Researcher: One arginine stands out at this site, reaching from a target helix toward a row of acidic side chains on the binder. The target is a Fis family transcriptional regulator from Actinomycetes, possibly just one domain of it, and the binder is a 64-residue miniprotein.

The target sequence is: MAYSLGMSDLSESDARLLDFEERAPRSAGAKEELIRAELGMSPVRYYQRLNLLIDVPAAMASHPVLLARLRRIRDRRAIEREAARGDGDTGHTES

The starting binder is: PSPRARRAIEAVKLASRMFRRAVRAIVENQGPEAAREAKKRQKQFEGSLDLMQDTLENDDEEDQ

Structure prediction before any mutation:
């Protein structure tokens, strides 16, 4: 009963994940080790969860600067994929 | 990025290409409902990899 309030608030684990992302080191190796040590997550699970939070309103409300940055990363990569797709594999173009 | 980060980036790109091909096969062979679900899962998978790749690519960049 108490666990499903329509995702109106962040869970404690999601809030910790966002707090970690704001302070994470830029070194990929150091970040990976801290993800395991501090969050008890594999890096794959970490990024899967982080990606799901990008569009969660409670995440934007509590971490607006971080979420703006994450959305810019997503948008930039999407543009890069569309540019690559426009010429890419002649046999793979869906009609 | 470091040599380890570069290898991880290549693994991410390979995984993305293979997943995209699997989705295309579903779209071509399994009808519109399966195609919509496969595209949704592809978007979620690619989004996760985008964030991971950004971290890996900034491993050696100067902080501004």
């Amino acid at each position: 009963m108490a666990y499903s309030l329509g995702m109106s608030d962040l869970s404690e684990s999601d809030a910790r994940l966002l707090d970690f992302e704001e302070r994470a080191p830029r070194s990929a190796g150091a970040k990976e080790e801290l993800i395991r040590a501090e969050l008890g997550m594999s890096p794959v699970r970490y990024y899967q969860r982080l990606n799901l939070l990008i569009d969660v309103p409670a995440a934007m409300a509590s971490h607006p600067v971080l979420l703006a940055r994450l959305r810019r990363i997503r948008d930039r990569r999407a543009i890069e994929r569309e540019a690559a797709r426009g010429d890419g594999d002649t046999g793979h173009t869906e009609s | 990025p470091s040599p380890r980060a570069r290898r991880a980036i290549e693994a991410v790109k390979l995984a993305s290409r293979m997943f995209r091909r699997a989705v295309r096969a579903i779209v071509e062979n399994q009808g519109p409902e399966a195609a919509r679900e496969a595209k949704k899962r592809q978007k979620q998978f690619e989004g996760s990899l985008d964030l991971m790749q950004d971290t890996l690519e900034n491993d050696d960049e100067e902080d501004q």

How do they fit together?

Modeller: All structures and outcomes here are computed predictions, with nothing measured at the bench. That arginine is the target's Arg77, flanked by Arg76 and Arg81. Nearby lies a largely nonpolar patch around the target's Tyr47, and beyond it a loop bearing Arg26 and Ser27. The binder lays its second helix across this surface. Each round is compared with the baseline, the best design up to that point.

Researcher: The first round makes Val27→Lys and Thr55→Met in the binder. Val27 has no lasting target contact, while Thr55 rests on the target's Ala28 and hydrogen-bonds to its Lys31 and Tyr47. What happens?

Modeller: The pair comes out behind in the prediction. Met55 spreads over the target's Arg26, Ser27, Ala28 and Lys31 but makes neither hydrogen bond. Losing the hydroxyl is a plausible cost, though Lys27, which stays off the target, could also contribute.

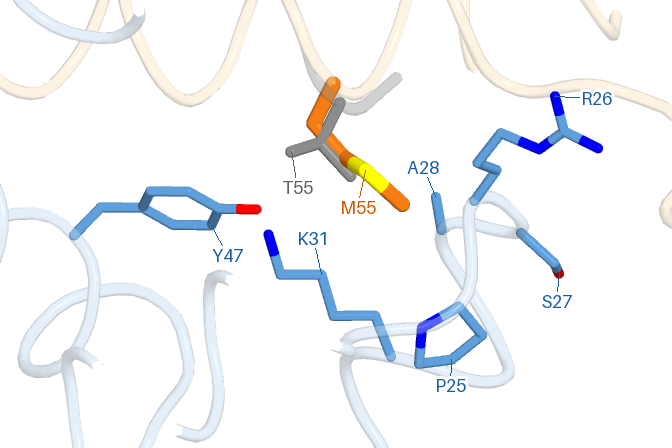
Thr55→Met near the target's Ala28, Lys31 and Tyr47, with the old side chain gray, the new one orange and target residues blue. In every panel, a dashed line is a polar contact in that particular model; the text follows the consensus of the predictions, so the two can differ.

Researcher: What about Arg20→Trp with Glu46→Arg? The binder's Arg20 only grazes the target's Arg81, whereas Glu46 lies against it in a salt bridge.

Modeller: This is predicted to be deleterious. Trp20 finds no stable partner, Arg46 puts positive charge beside Arg81, and the binder shifts, bringing Gln44 against the target's Leu52. Repulsion is a likely cause, although the substitutions are not separated.

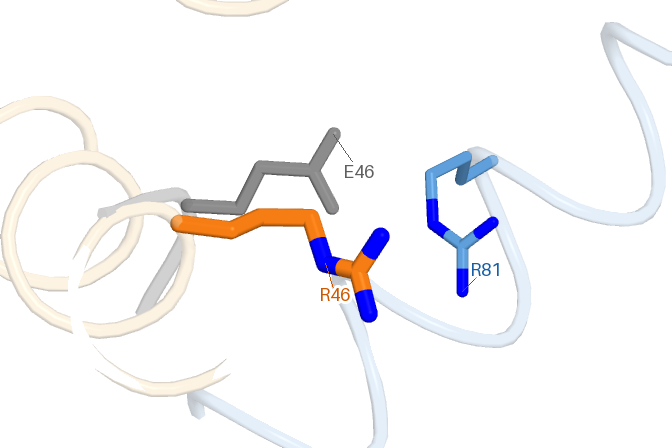
Glu46→Arg beside the target's Arg81.

Researcher: The binder's Asp54 touches the target's Ile73 and forms a salt bridge with Arg77. How does Asp54→Gln fare?

Modeller: It is predicted to be neutral, and the baseline stays. Gln54 still touches Ile73 and now hydrogen-bonds to Arg77, so an uncharged polar partner seems able to stand in for the aspartate.

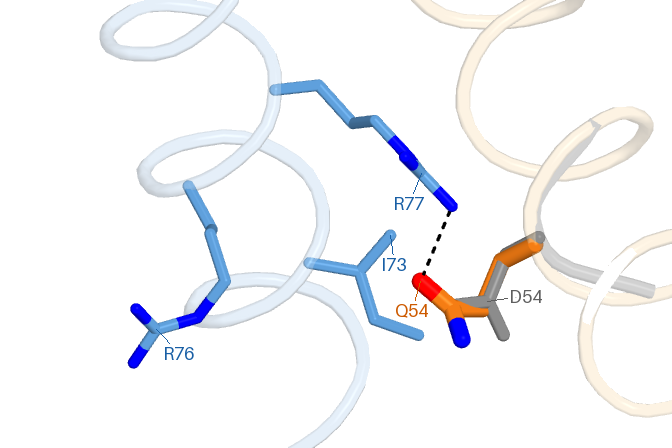
Asp54→Gln with the target's Ile73, Arg76 and Arg77.

Researcher: The binder's Leu51 nestles among the target's Tyr47, Leu50, Asn51, Ile54 and Ile73. What does Leu51→Gly do?

Modeller: It comes out behind in the prediction. Gly51 merely brushes the target's Tyr47 and Arg77, and the binder's Asp59 slips off Ala28. New polar contacts elsewhere, including a salt bridge from the binder's Asp54 to the target's Arg69, apparently cannot make up for the uncovered nonpolar patch.

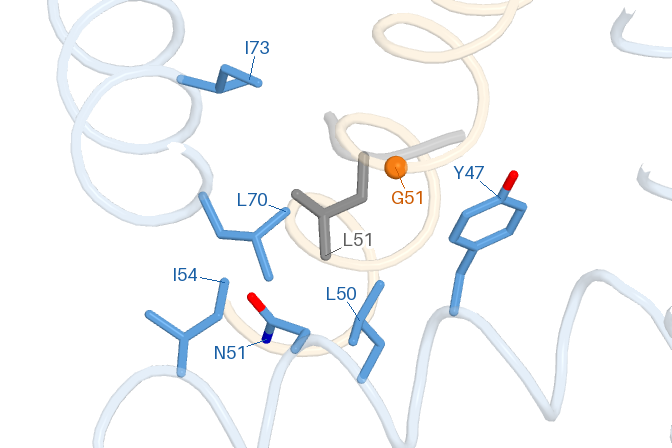
Leu51→Gly among the target's Tyr47, Leu50, Asn51, Ile54, Leu70 and Ile73.

Researcher: And Asp50→Phe? The binder's aspartate leans on the target's Arg77 and pairs with Arg81.

Modeller: That is predicted to be strongly deleterious. The ring lies against the target's Arg74, Arg77, Ala78 and Arg81, but the salt bridge is gone. Covering more of this positive surface appears to be a poor trade for balancing its charge.

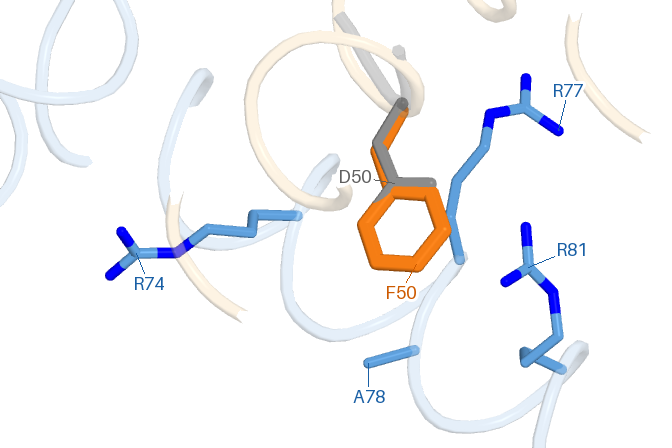
Asp50→Phe with the target's Arg74, Arg77, Ala78 and Arg81.

Researcher: Back at the binder's leucine in the patch around the target's Tyr47, what about Leu51→Ser?

Modeller: Serine comes out behind in the prediction. It reaches only Tyr47, and the binder's Gln44 loses its backbone hydrogen bond with the target's Asn51. Like glycine, it is probably too small to fill the space.

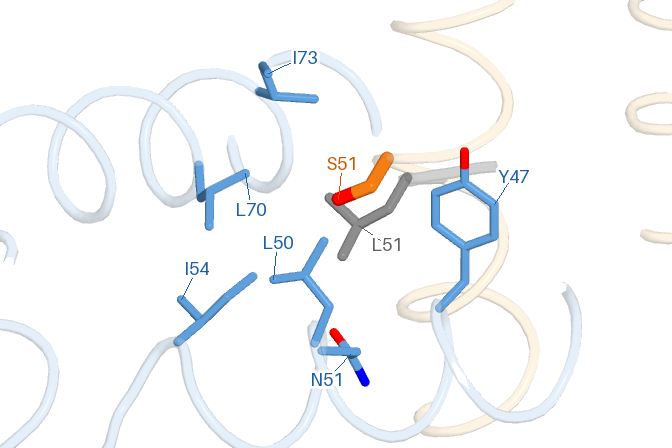
Leu51→Ser facing the target's Tyr47, Leu50, Asn51 and Ile54.

Researcher: The binder's Glu57, late in the second helix, forms a salt bridge with the target's Arg77. What follows from Glu57→Pro?

Modeller: The design falls far behind in the prediction, with no reliable placement on the target. Proline removes the charge and also lacks the backbone NH that a helix uses for hydrogen bonding, so either loss could be responsible.

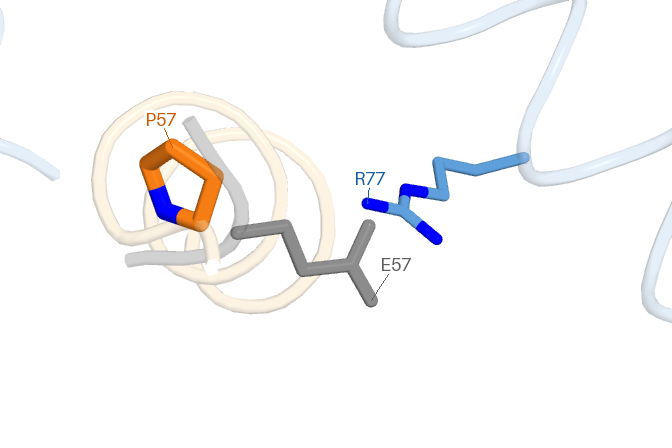
Glu57→Pro and the target's Arg77.

Researcher: Leu51→Ile puts an isomer where the binder's leucine meets the target's Tyr47, Leu50, Asn51, Ile54 and Ile73. How does it compare?

Modeller: It is predicted to be deleterious. The isoleucine keeps the target's Tyr47, Leu50 and Asn51 and gains Leu70, but loses Ile54 and Ile73. Since it branches closer to the backbone, I infer that shape matters here as well as size and hydrophobicity.

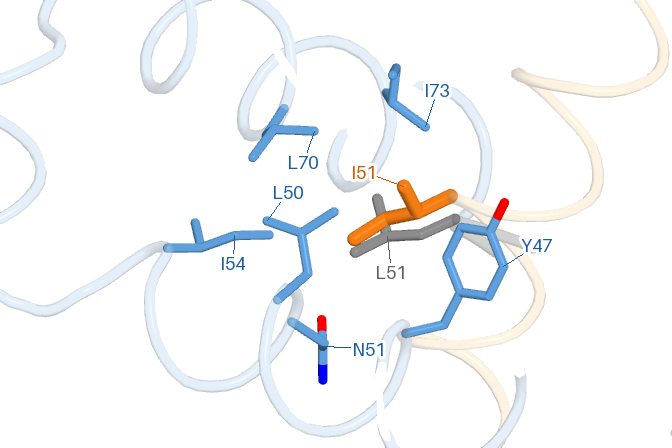
Leu51→Ile among the target's Tyr47, Leu50, Asn51, Ile54, Leu70 and Ile73.

Researcher: What does Glu46→Gly do on its own, at the binder's salt bridge with the target's Arg81?

Modeller: It comes out behind in the prediction. Gly46 has no lasting contact with the target. That suggests the glutamate's pairing is useful, although glycine may also loosen the helix.

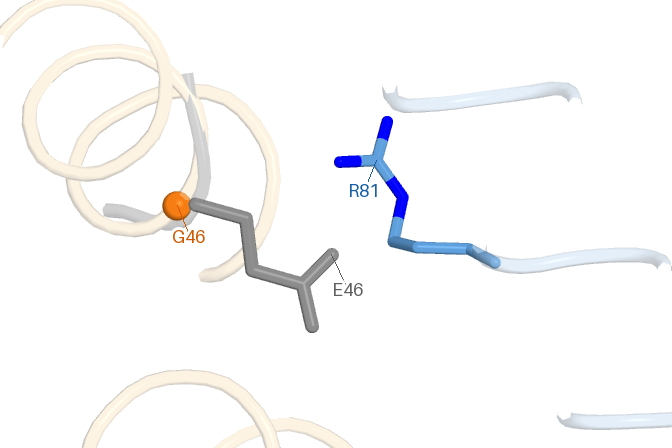
Glu46→Gly beside the target's Arg81.

Researcher: The next round combines Phe19→Ile and Asp54→Glu. The binder's Phe19 is off the interface, and its Asp54 meets the target's Ile73 and Arg77.

Modeller: The combination is predicted to be beneficial, and both substitutions enter the baseline. Glu54 keeps Ile73 and bridges to Arg76 as well as Arg77. The binder's Asp50 gains a backbone hydrogen bond with Arg77, and its Asp60 settles against the target's Arg26. Glutamate's longer reach may explain the gain, but Ile19, though still away from the target, cannot be ruled out.

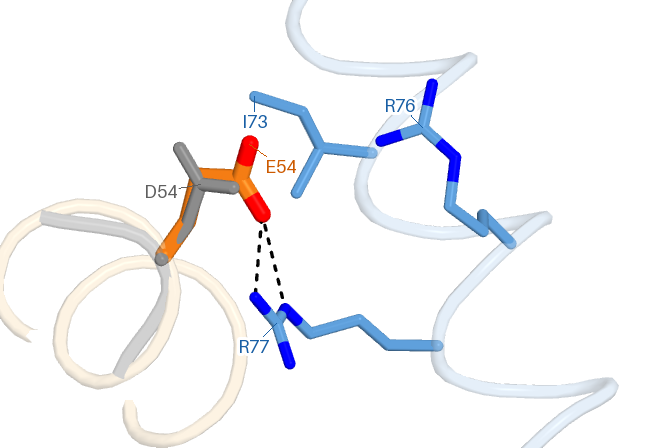
Asp54→Glu with the target's Ile73, Arg76 and Arg77.

Researcher: From there, what about Asp50→Leu with Glu57→Gln? Both binder acids engage the target's Arg77, and Asp50 also pairs with Arg81.

Modeller: The result is predicted to be strongly deleterious, and the model cannot place the binder with confidence. Stripping negative charge from opposite the arginines is the probable reason, though each substitution's share is unknown.

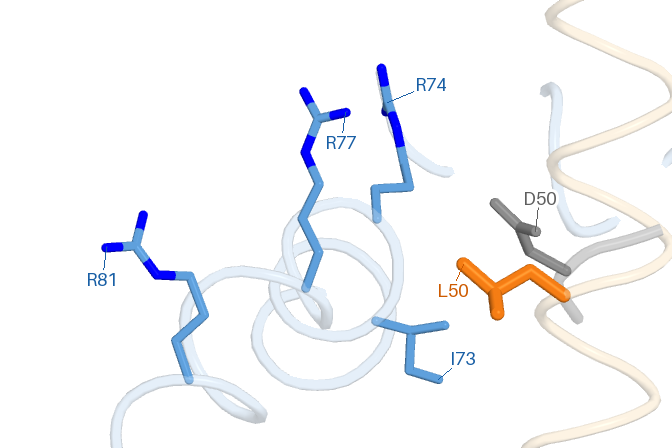
Asp50→Leu with the target's Ile73, Arg74, Arg77 and Arg81.

Researcher: The binder's Gln42 sits in the second helix without a persistent target contact. Does Gln42→Asn matter?

Modeller: It comes out behind in the prediction. Asn42 has no target partner either, and the binder's distant Asp60 loses touch with the target's Arg26. Local contacts do not explain this, though asparagine is generally less suited to a helix.

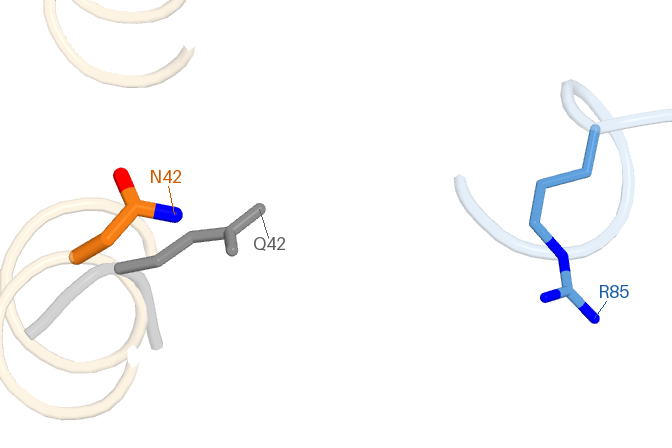
Gln42→Asn and the target's Arg85.

Researcher: Now take Ser48→Arg with Glu54→Asp. The binder's Ser48 touches the target's Gln48, and its Glu54 meets Ile73, Arg76 and Arg77.

Modeller: This pair lands far behind in the prediction. The new Arg48 lies against the target's Tyr47 and Gln48, while Asp54 keeps Ile73 but makes no salt bridge. The binder's Met52 leaves the target's Val44, and the contacts newly gained by Asp50 and Asp60 disappear. Aspartate did reach Arg77 in the starting design, so the bulky arginine may be disturbing the fit too.

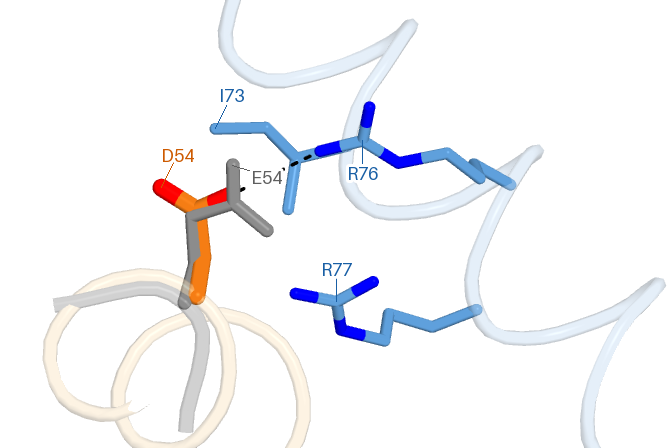
Glu54→Asp with the target's Ile73, Arg76 and Arg77.

Researcher: How about Asp50→Gln with Asp59→Met? The binder's Asp50 engages the target's Arg77 and Arg81, and Asp59, in the tail, rests on the target's Ala28 and hydrogen-bonds to its backbone.

Modeller: Together they are predicted to be strongly deleterious, leaving no trustworthy binding arrangement. Every replacement of Asp50 so far removes its charge and fares badly, but losing the tail's hydrogen bond could matter as well.

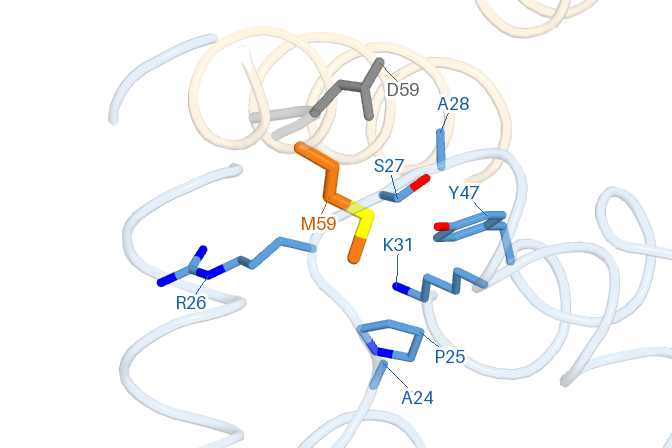
Asp59→Met near the target's Arg26, Ser27, Ala28 and Lys31.

Researcher: Then come Ala8→Leu and Asp60→Pro. Ala8, in the binder's first helix, has no regular target contact, and Asp60, in its tail, touches the target's Arg26.

Modeller: They come out ahead in the prediction, and the baseline takes both. Pro60 lies against the target's Arg26 and Ser27, while Leu8 stays off the interface. The binder's Arg4 gains a salt bridge with the target's Glu32, and its Ser48 touches Tyr47. Proline may steady the tail, or leucine may help the helices sit together; this round cannot distinguish them.

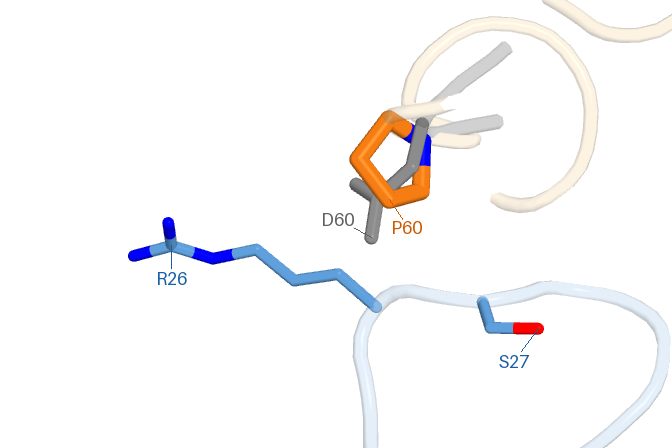
Asp60→Pro beside the target's Arg26 and Ser27.

Researcher: What of Gln44→Thr with Pro60→Leu? The binder's Gln44 has a backbone hydrogen bond with the target's Asn51, and Pro60 sits against the target's Arg26 and Ser27.

Modeller: The design comes out far behind in the prediction. Thr44 keeps the hydrogen bond, but Leu60 loses hold of the loop. The tail rearranges, with the binder's Asp59 meeting Ser27 and its Glu62 pairing with Arg26, while Ser48 leaves the target's Tyr47. This fits a role for proline, although threonine's weaker helix preference could also count.

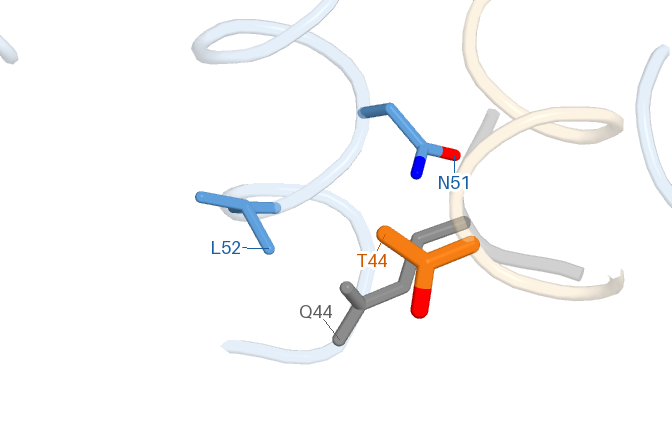
Gln44→Thr near the target's Asn51 and Leu52.

Researcher: Returning to the binder glutamate paired with the target's Arg81, how does Glu46→Pro do?

Modeller: It is predicted to be strongly deleterious, and the binder's position becomes uncertain. Arginine and glycine also forfeit the salt bridge, but proline probably adds a kink in the middle of the binding helix.

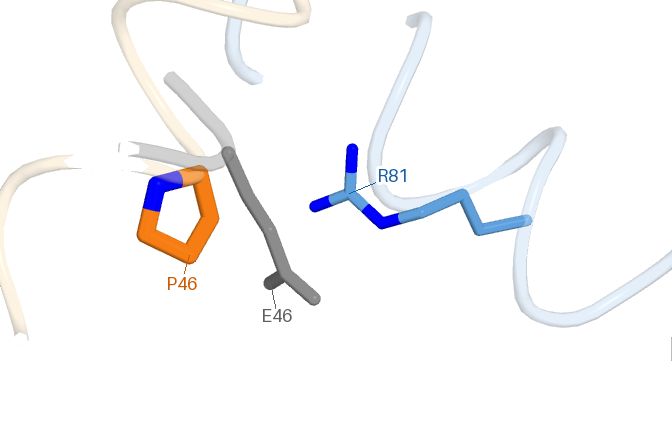
Glu46→Pro and the target's Arg81.

Researcher: And Glu54→Val with Glu57→Met? In this baseline both binder glutamates pair with the target's Arg77, and Glu54 also touches Ile73.

Modeller: That variant finishes far behind in the prediction. Val54 keeps only Ile73, Met57 has no stable contact, and the binder shifts, lifting Thr55 off the target's Ala28. The binder's Asp50 and Gln53 make new polar contacts with Arg77, but these seem insufficient to replace the glutamates.

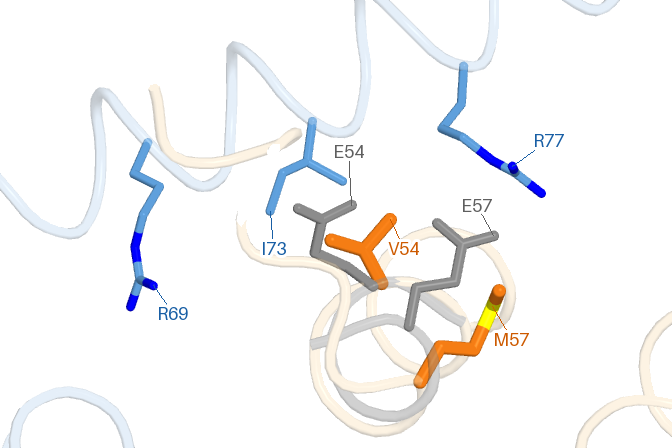
Glu54→Val and Glu57→Met with the target's Arg69, Ile73 and Arg77.

Researcher: The binder's Leu49 lies in the second helix and has no lasting contact with the target. What does Leu49→Ala do?

Modeller: It is predicted to be beneficial and joins the baseline. Ala49 is also clear of the target, and the binder's Gln53 stops touching the target's Arg77. The contacts offer no explanation; an effect on the binder's own helix is possible.

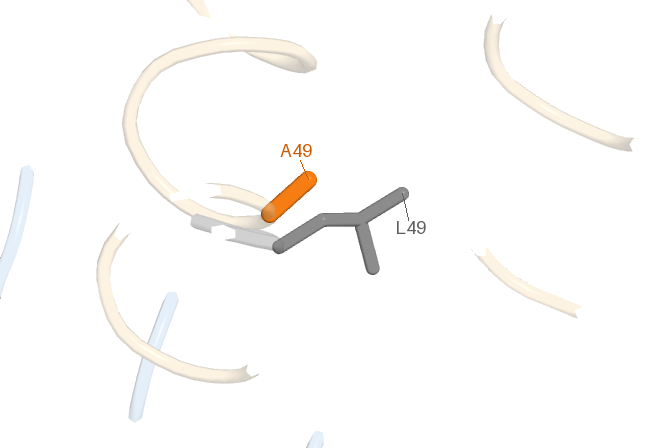
Leu49→Ala, with no target residue close enough to be drawn.

Researcher: Which design is best overall?

Modeller: This last baseline, carrying Ala8→Leu, Phe19→Ile, Leu49→Ala, Asp54→Glu and Asp60→Pro. It comes out far ahead of the start in the prediction, with a confidently modelled interface.

Its sequence is: PSPRARRLIEAVKLASRMIRRAVRAIVENQGPEAAREAKKRQKQFEGSADLMQETLENDPEEDQ

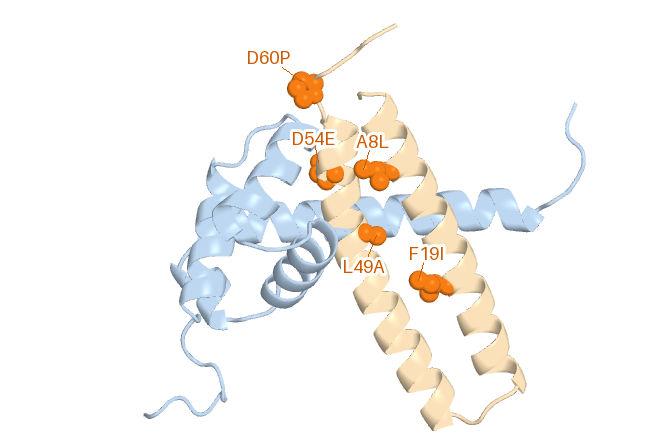
The final complex, with the target pale blue, the binder pale orange and the side chains that differ from the start as orange spheres.

Researcher: So what does this target want from a binder?

Modeller: The predictions favor a helix with an acidic stripe facing the target's Arg76, Arg77 and Arg81: glutamate at binder position 46, aspartate at 50, and glutamates at 54 and 57. Charge looks especially important at 50, while at 54 glutamine can match aspartate. Beside that stripe, they favor leucine at binder position 51 to fill the patch around the target's Tyr47.

With less certainty, because the substitutions come in pairs, they favor a small binder residue at 48, hydrogen-bonding Thr55 and Asp59 near the target's Ala28, and Pro60 against its loop. Positions off the interface count too, with glutamine preferred to asparagine at 42 and alanine to leucine at 49. The changes to avoid are positive or nonpolar replacements in the acidic stripe, smaller or differently branched side chains at 51, and proline within the binding helix.